Reading a nanobody interface, swap by swap

The target is a secreted protein from Pseudonocardiaceae: MTIAKELSGRAKAMLRAVAAGRGELSGGREPDLYVDGLPCCDQMVTHDLVRAGLLRARRAVGLDERSDAELTDAGRAAIA

The starting nanobody, numbered sequentially along its chain, is: EVQLVESGGGLVQAGGSLRLSCVASGIDISSHILAWYRQPPGNERDWVATIYGESTSYADSVKGRFTVSRDNAKNTLYLQMNSLEPEDTATYYCWDYFDNIWGQGTLVTVSS

Every structure and binding outcome here is a prediction from modelled complexes, with nothing measured.

Should S57R be considered a gain-of-binding swap? The binder's S57, in CDR2, rests against target T72 and hydrogen-bonds to it and to the backbone of D73 and A74. No, predicted binding falls sharply, and the starting design remains the template, the best so far on which each round builds. The variant has no reliable placement, perhaps because arginine cannot fit where serine sits so close to the target backbone.

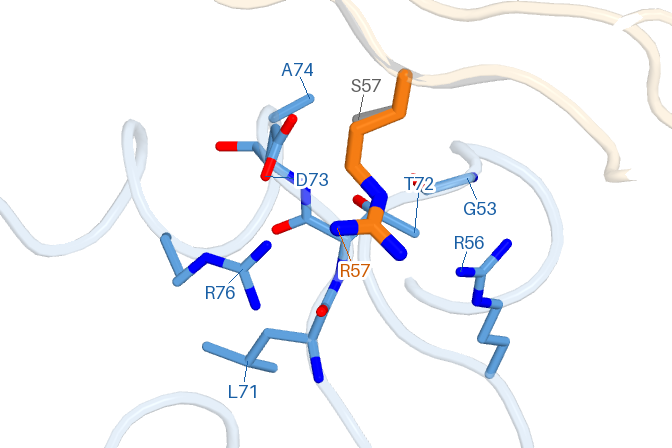
S57R laid onto the template's pose near target T72, D73 and A74, with the old side chain gray, the new one orange and target residues blue. In every panel, a dashed line is a polar contact in that particular model; only those that persist from model to model count as bonds in the text.

How do S55E and T56W alter the way the binder recognises the target? Both CDR2 residues only graze target D73 and A74, with S55 also skimming A77. Predicted recognition worsens greatly. E55 leans on A77 but brings its negative charge close to D73, while W56 adds bulk with little contact. Repulsion is a plausible cause, though the swaps cannot be separated.

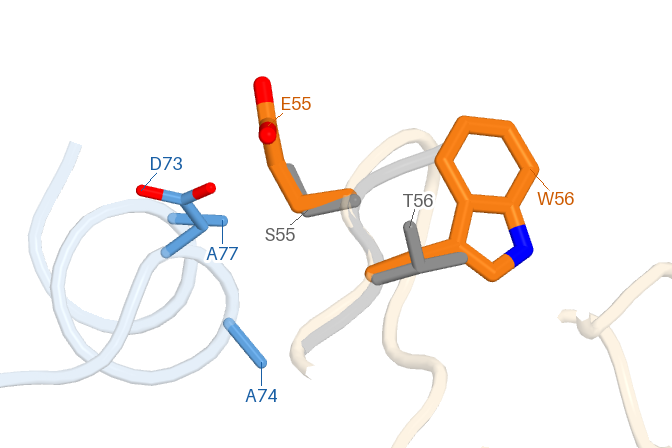
S55E and T56W beside target D73, A74 and A77.

Should we expect Y52A with Y97V to leave binding intact, or change it? The binder's Y52, in CDR2, lies on the target helix at A77 and A78, while Y97, in CDR3, covers L7, D48 and A52. Expect a large change for the worse. The complex can no longer be modelled with confidence, probably because small side chains cannot cover the surface those rings did.

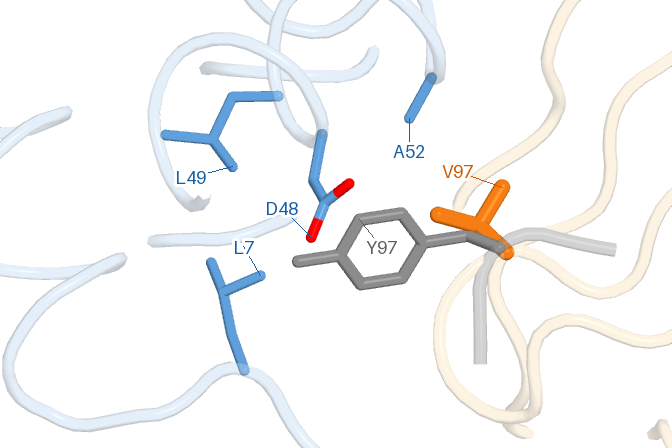
Y97V with target L7, D48, L49 and A52.

Do S57G and F98I together gain binding? S57 bonds to the target's T72 to A74 stretch, and F98, in CDR3, lies along the target loop at K5, E6 and L7. No, they are predicted to lose binding. G57 keeps only faint contact, although binder S55 settles against D73 and T56 forms backbone hydrogen bonds with D73 and A74. I98 holds K5 and E6 but misses L7, and that lost hydrophobic contact may be the cost.

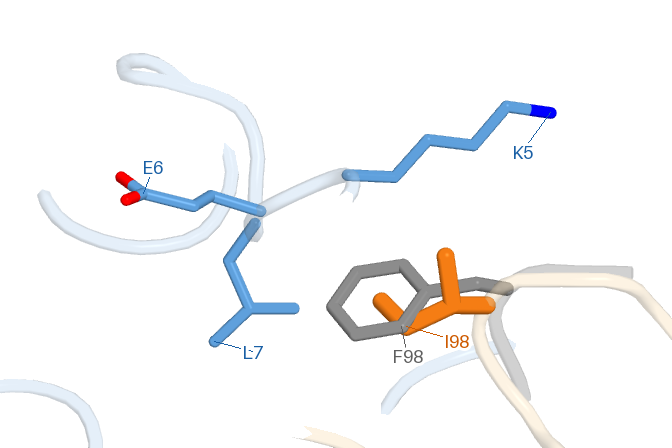
F98I against target K5, E6 and L7.

How do S57H, W95F and D99T affect recognition? Besides the serine by target T72, this round replaces CDR3's W95, which presses on target R51 and A52, and D99, which forms a salt bridge with K5. Recognition is predicted to be far worse, with no dependable binding arrangement. Crowding at 57, a smaller ring at 95 and the missing charge could each contribute.

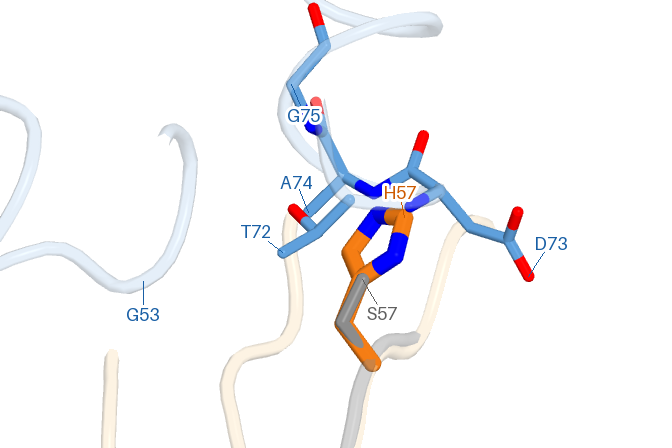
S57H overlaid on the template's pose, near target T72, D73 and A74.

Will T56Y with Y97R leave binding intact? The binder's T56 brushes target D73 and A74, and Y97 sits on L7, D48 and A52. Predicted binding changes much for the worse, and the model finds no convincing fit. Arginine might seem a partner for D48, but it would put charge against leucine and alanine too. The added bulk at 56 may share the blame.

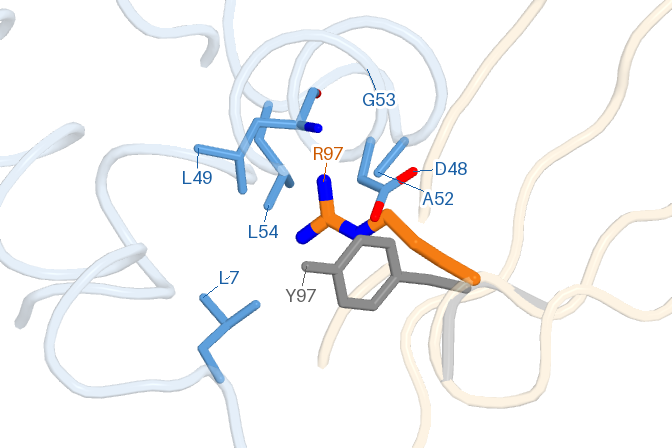
Y97R laid onto the template's pose among target L7, D48, A52 and L54.

Is Y97F alone a gain-of-binding swap? It removes just the hydroxyl from the binder's ring over target L7, D48 and A52. No, it loses predicted binding. F97 touches the same residues, while binder Y52 slips off A77. The hydroxyl seems to matter, but the contacts do not show why.

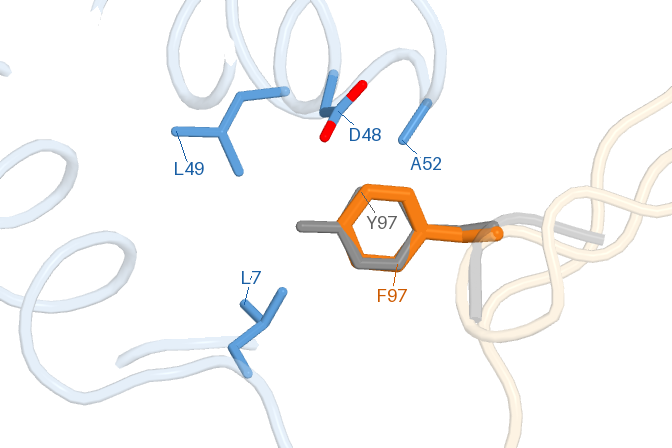
Y97F beside target L7, D48, L49 and A52.

How do S57G and D99I alter recognition? They remove the serine's hydrogen bonds around target T72 and the aspartate's salt bridge to K5. Predicted recognition is essentially unchanged, so the template stays. I99 finds no stable partner and G57 makes little contact, but binder T56 again bonds to the backbone of D73 and A74, and T50 meets target G53. These gains may offset the losses. The result also hints that F98I was the costlier partner when it accompanied S57G.

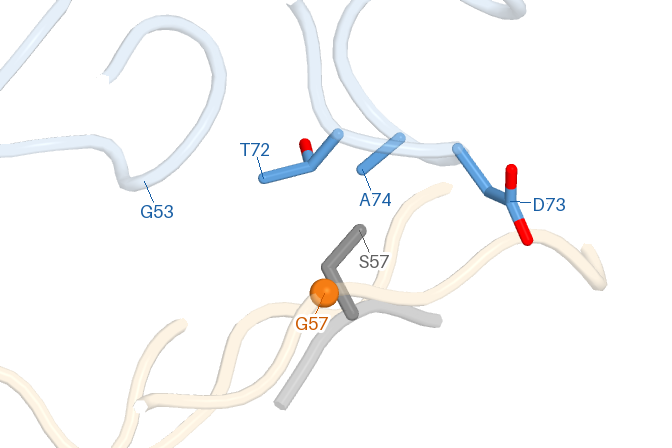
S57G near target G53, T72, D73 and A74.

Should we expect G53K with S55G to change binding? In the binder's CDR2, G53 has no lasting target contact, and S55 only skims D73, A74 and A77. Expect a change for the better, making this the new template. K53 lies against A77, while G55 stays at the margin. Binder T56 gains a backbone bond to A74, and S57 trades its earlier hydrogen bonds for one to the backbone of target G53. The lysine's long chain may add packing while glycine lets the loop resettle, but neither is tested alone.

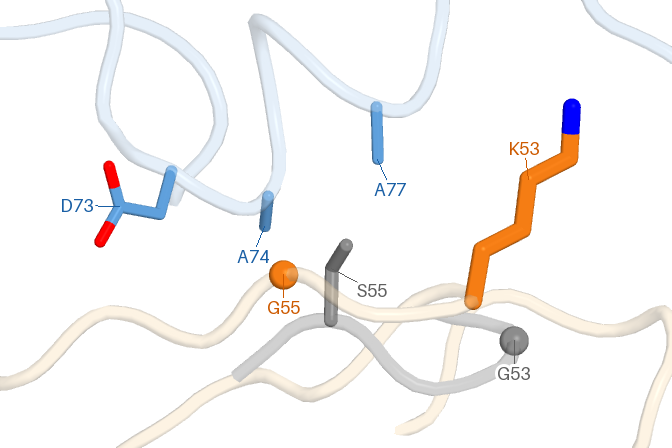
G53K and S55G alongside target D73, A74 and A77.

Should T56G count as a gain of binding? The binder's T56 now bonds to target A74 through its backbone, which glycine also has. No, predicted binding drops. G56 loses that bond and only brushes D73 and A74. Elsewhere binder W95 gains contact with R51, but D46 loses its salt bridge to R29. Threonine's branched side chain may hold the backbone in a useful shape.

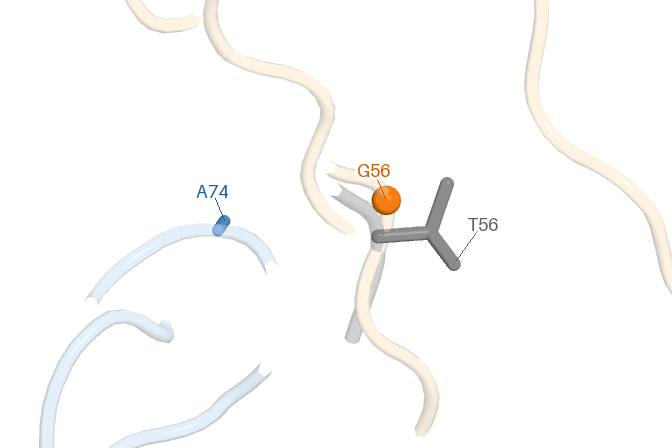
T56G next to target A74.

What do T50G and S57G do to recognition? The binder's T50, in CDR2, touches target A52 and bonds to its backbone, while S57 bonds to target G53 and rests on T72. Predicted recognition worsens. G50 loses contact and G57 hardly reaches T72. Binder Y52 gains packing on A74, T56 a backbone bond to D73 and Y58 one to R56, yet these do not compensate. Losing the threonine's anchor is a likely cause, though not an isolated one.

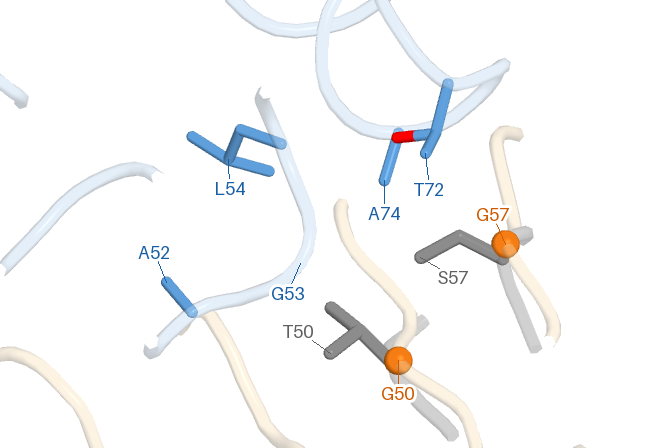
T50G and S57G with target A52, G53, L54, T72 and A74.

Does S57K leave binding intact? The binder's serine sits between the backbone of target G53 and T72. Predicted binding changes heavily for the worse, leaving no trustworthy placement. Lysine joins arginine and histidine in suggesting that there is little room here.

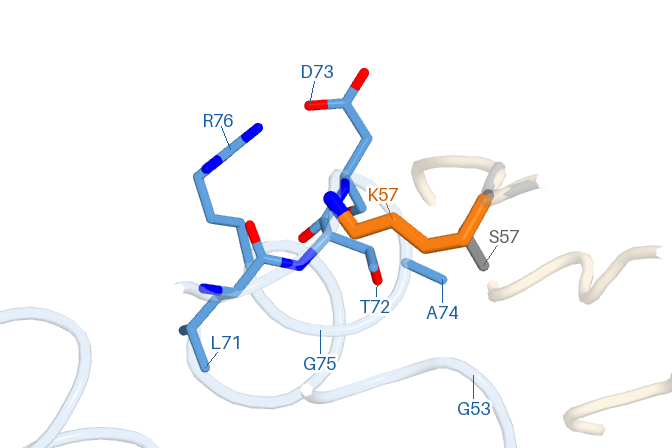
S57K overlaid on the template's pose, near target G53, T72, D73 and A74.

Should S57A be considered a gain-of-binding swap? It takes away the hydroxyl from that same serine, which bonds to target G53 and lies against T72. Yes, it gains predicted binding and becomes the template. A57 keeps the contact with T72, and binder T56 adds a backbone bond to D73. A methyl group seems enough to fill the gap while letting the backbones meet.

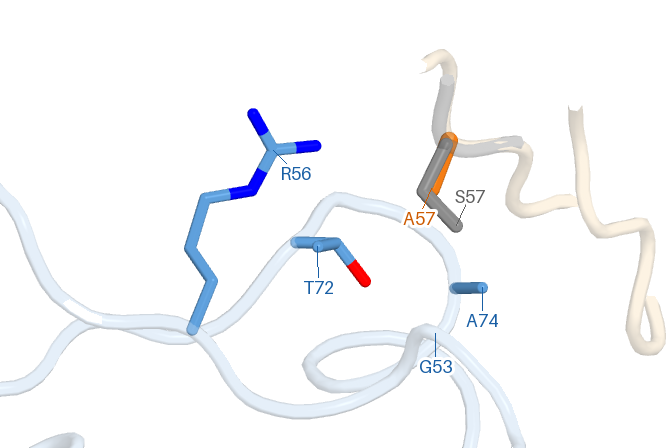
S57A among target G53, R56, T72 and A74.

How does F98V alter recognition? The binder's phenylalanine spans target K5, E6 and L7. Predicted recognition worsens severely, and the binder's position becomes uncertain. Valine is hydrophobic too, so the loop probably needs the reach and flat face of the ring, consistent with isoleucine falling short of L7.

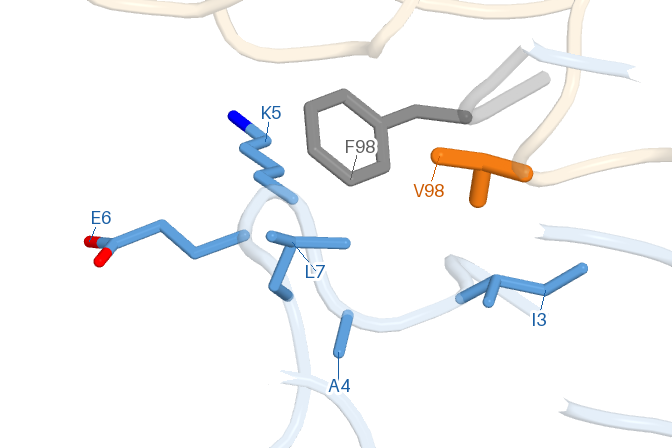
F98V beside the target loop from I3 to L7.

Should we expect I33V to leave binding intact? The binder's I33, in CDR1, nestles against target L7 and L54. Yes, predicted binding is about the same, and the template keeps isoleucine. V33 only grazes A52 and L54, so the original packing apparently contributes little that the interface cannot spare.

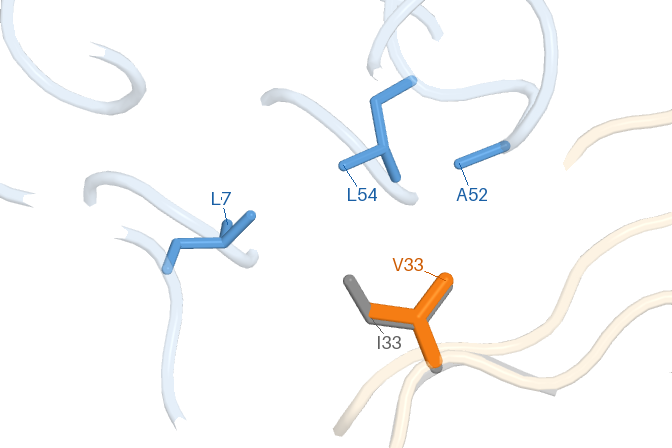
I33V near target L7, A52 and L54.

Do W95D and F98R gain binding? The binder's W95 covers target R51 and A52, and F98 covers K5 through L7. No, the predicted loss is large, and no credible complex emerges. Although aspartate could in principle pair with R51 and arginine with E6, charges seem poor substitutes for these broad aromatic surfaces.

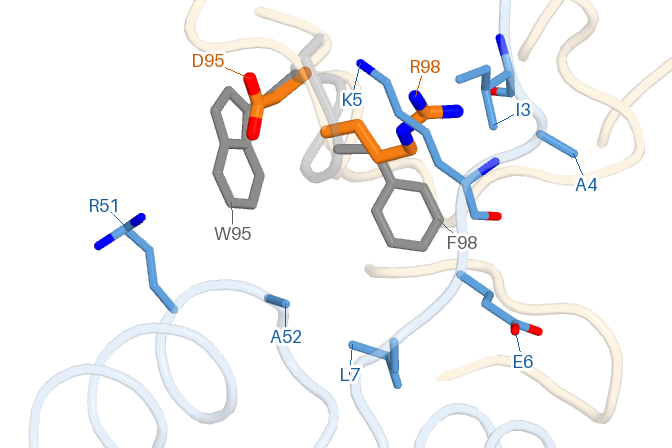
W95D and F98R laid onto the template's pose, with target K5, E6, L7, R51 and A52.

How do I29V, H32S and I33L, all in CDR1, change recognition? The binder's I29 and H32 make no persistent target contact, while I33 touches L7 and L54. Predicted recognition improves, and all three swaps enter the template. V29 and S32 remain out of contact, L33 sits on A52 and L54, and binder K53 gains a salt bridge to target E6. Leucine may fit better, or the smaller neighbours may free the lysine to reach its partner.

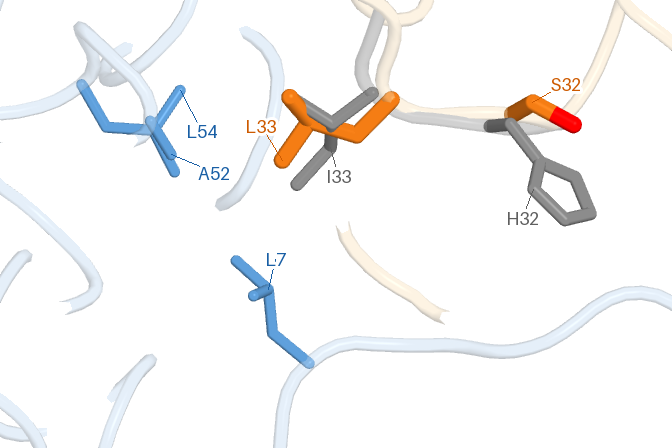
I33L and H32S, shown with target L7, A52 and L54.

Will S31V, E54R and F98R leave binding intact? The binder's S31, in CDR1, skims target A4 and K5, E54 in CDR2 rests on A77, and F98 lies along K5 to L7. Predicted binding changes greatly for the worse. V31 loses contact, R54 only brushes A77, and R98 shifts to A4 and K5. The binder's K53 and D99 lose their salt bridges to E6 and K5, and Y97 leaves D48. Losing the ring at 98 fits the earlier pattern, though the other swaps may contribute.

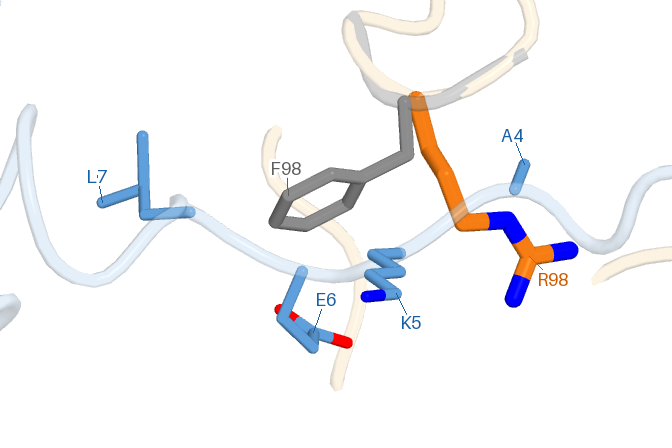
F98R against target A4, K5, E6 and L7.

The best design carries I29V, H32S, I33L, G53K, S55G and S57A. It has a confidently modelled interface and is predicted to bind far better than the start.

Its sequence is: EVQLVESGGGLVQAGGSLRLSCVASGIDVSSSLLAWYRQPPGNERDWVATIYKEGTAYADSVKGRFTVSRDNAKNTLYLQMNSLEPEDTATYYCWDYFDNIWGQGTLVTVSS

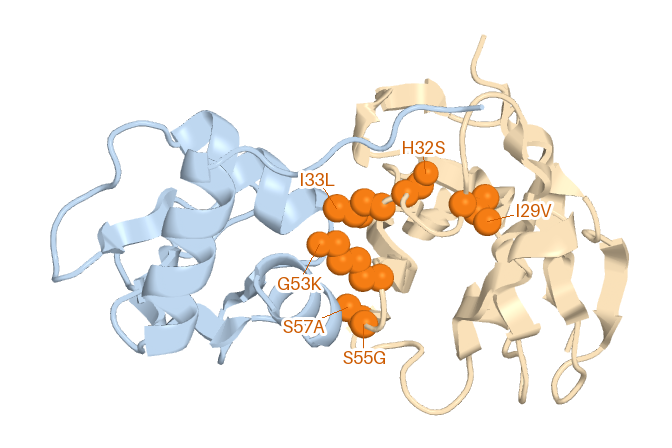
The final complex, with the target pale blue, the binder pale orange and side chains that differ from the start as orange spheres.

What, then, does this target want? The predictions favor an aromatic CDR3, with W95 on target R51 and A52, Y97 on L7, D48 and A52, and F98 along K5 to L7. The evidence is firmest for tyrosine at 97 and phenylalanine at 98, since W95 only changes in company. Binder position 33 suits an aliphatic side chain, with leucine in the best design.

In CDR2, they favor T50 bonding to the backbone of target A52, Y52 on A78, and K53 reaching both A77 and E6. Glycine at 55, threonine at 56 and alanine at 57 appear to let the binder lie close to the target's T72 to A74 stretch. The binder's D99 pairs with K5 but seems dispensable. Its framework residues, never varied here, add support: Y37 bonds to R51, W47 rests on target G53, and E44 and D46 pair with R29, although K63 sits near the like charge of R56.

The predictions argue against large side chains at binder position 57, glycine at 56, and small or charged replacements for the aromatic residues. Less certainly, they also discourage bulk at 56, glycine at 50 and an acid at 55 facing target D73.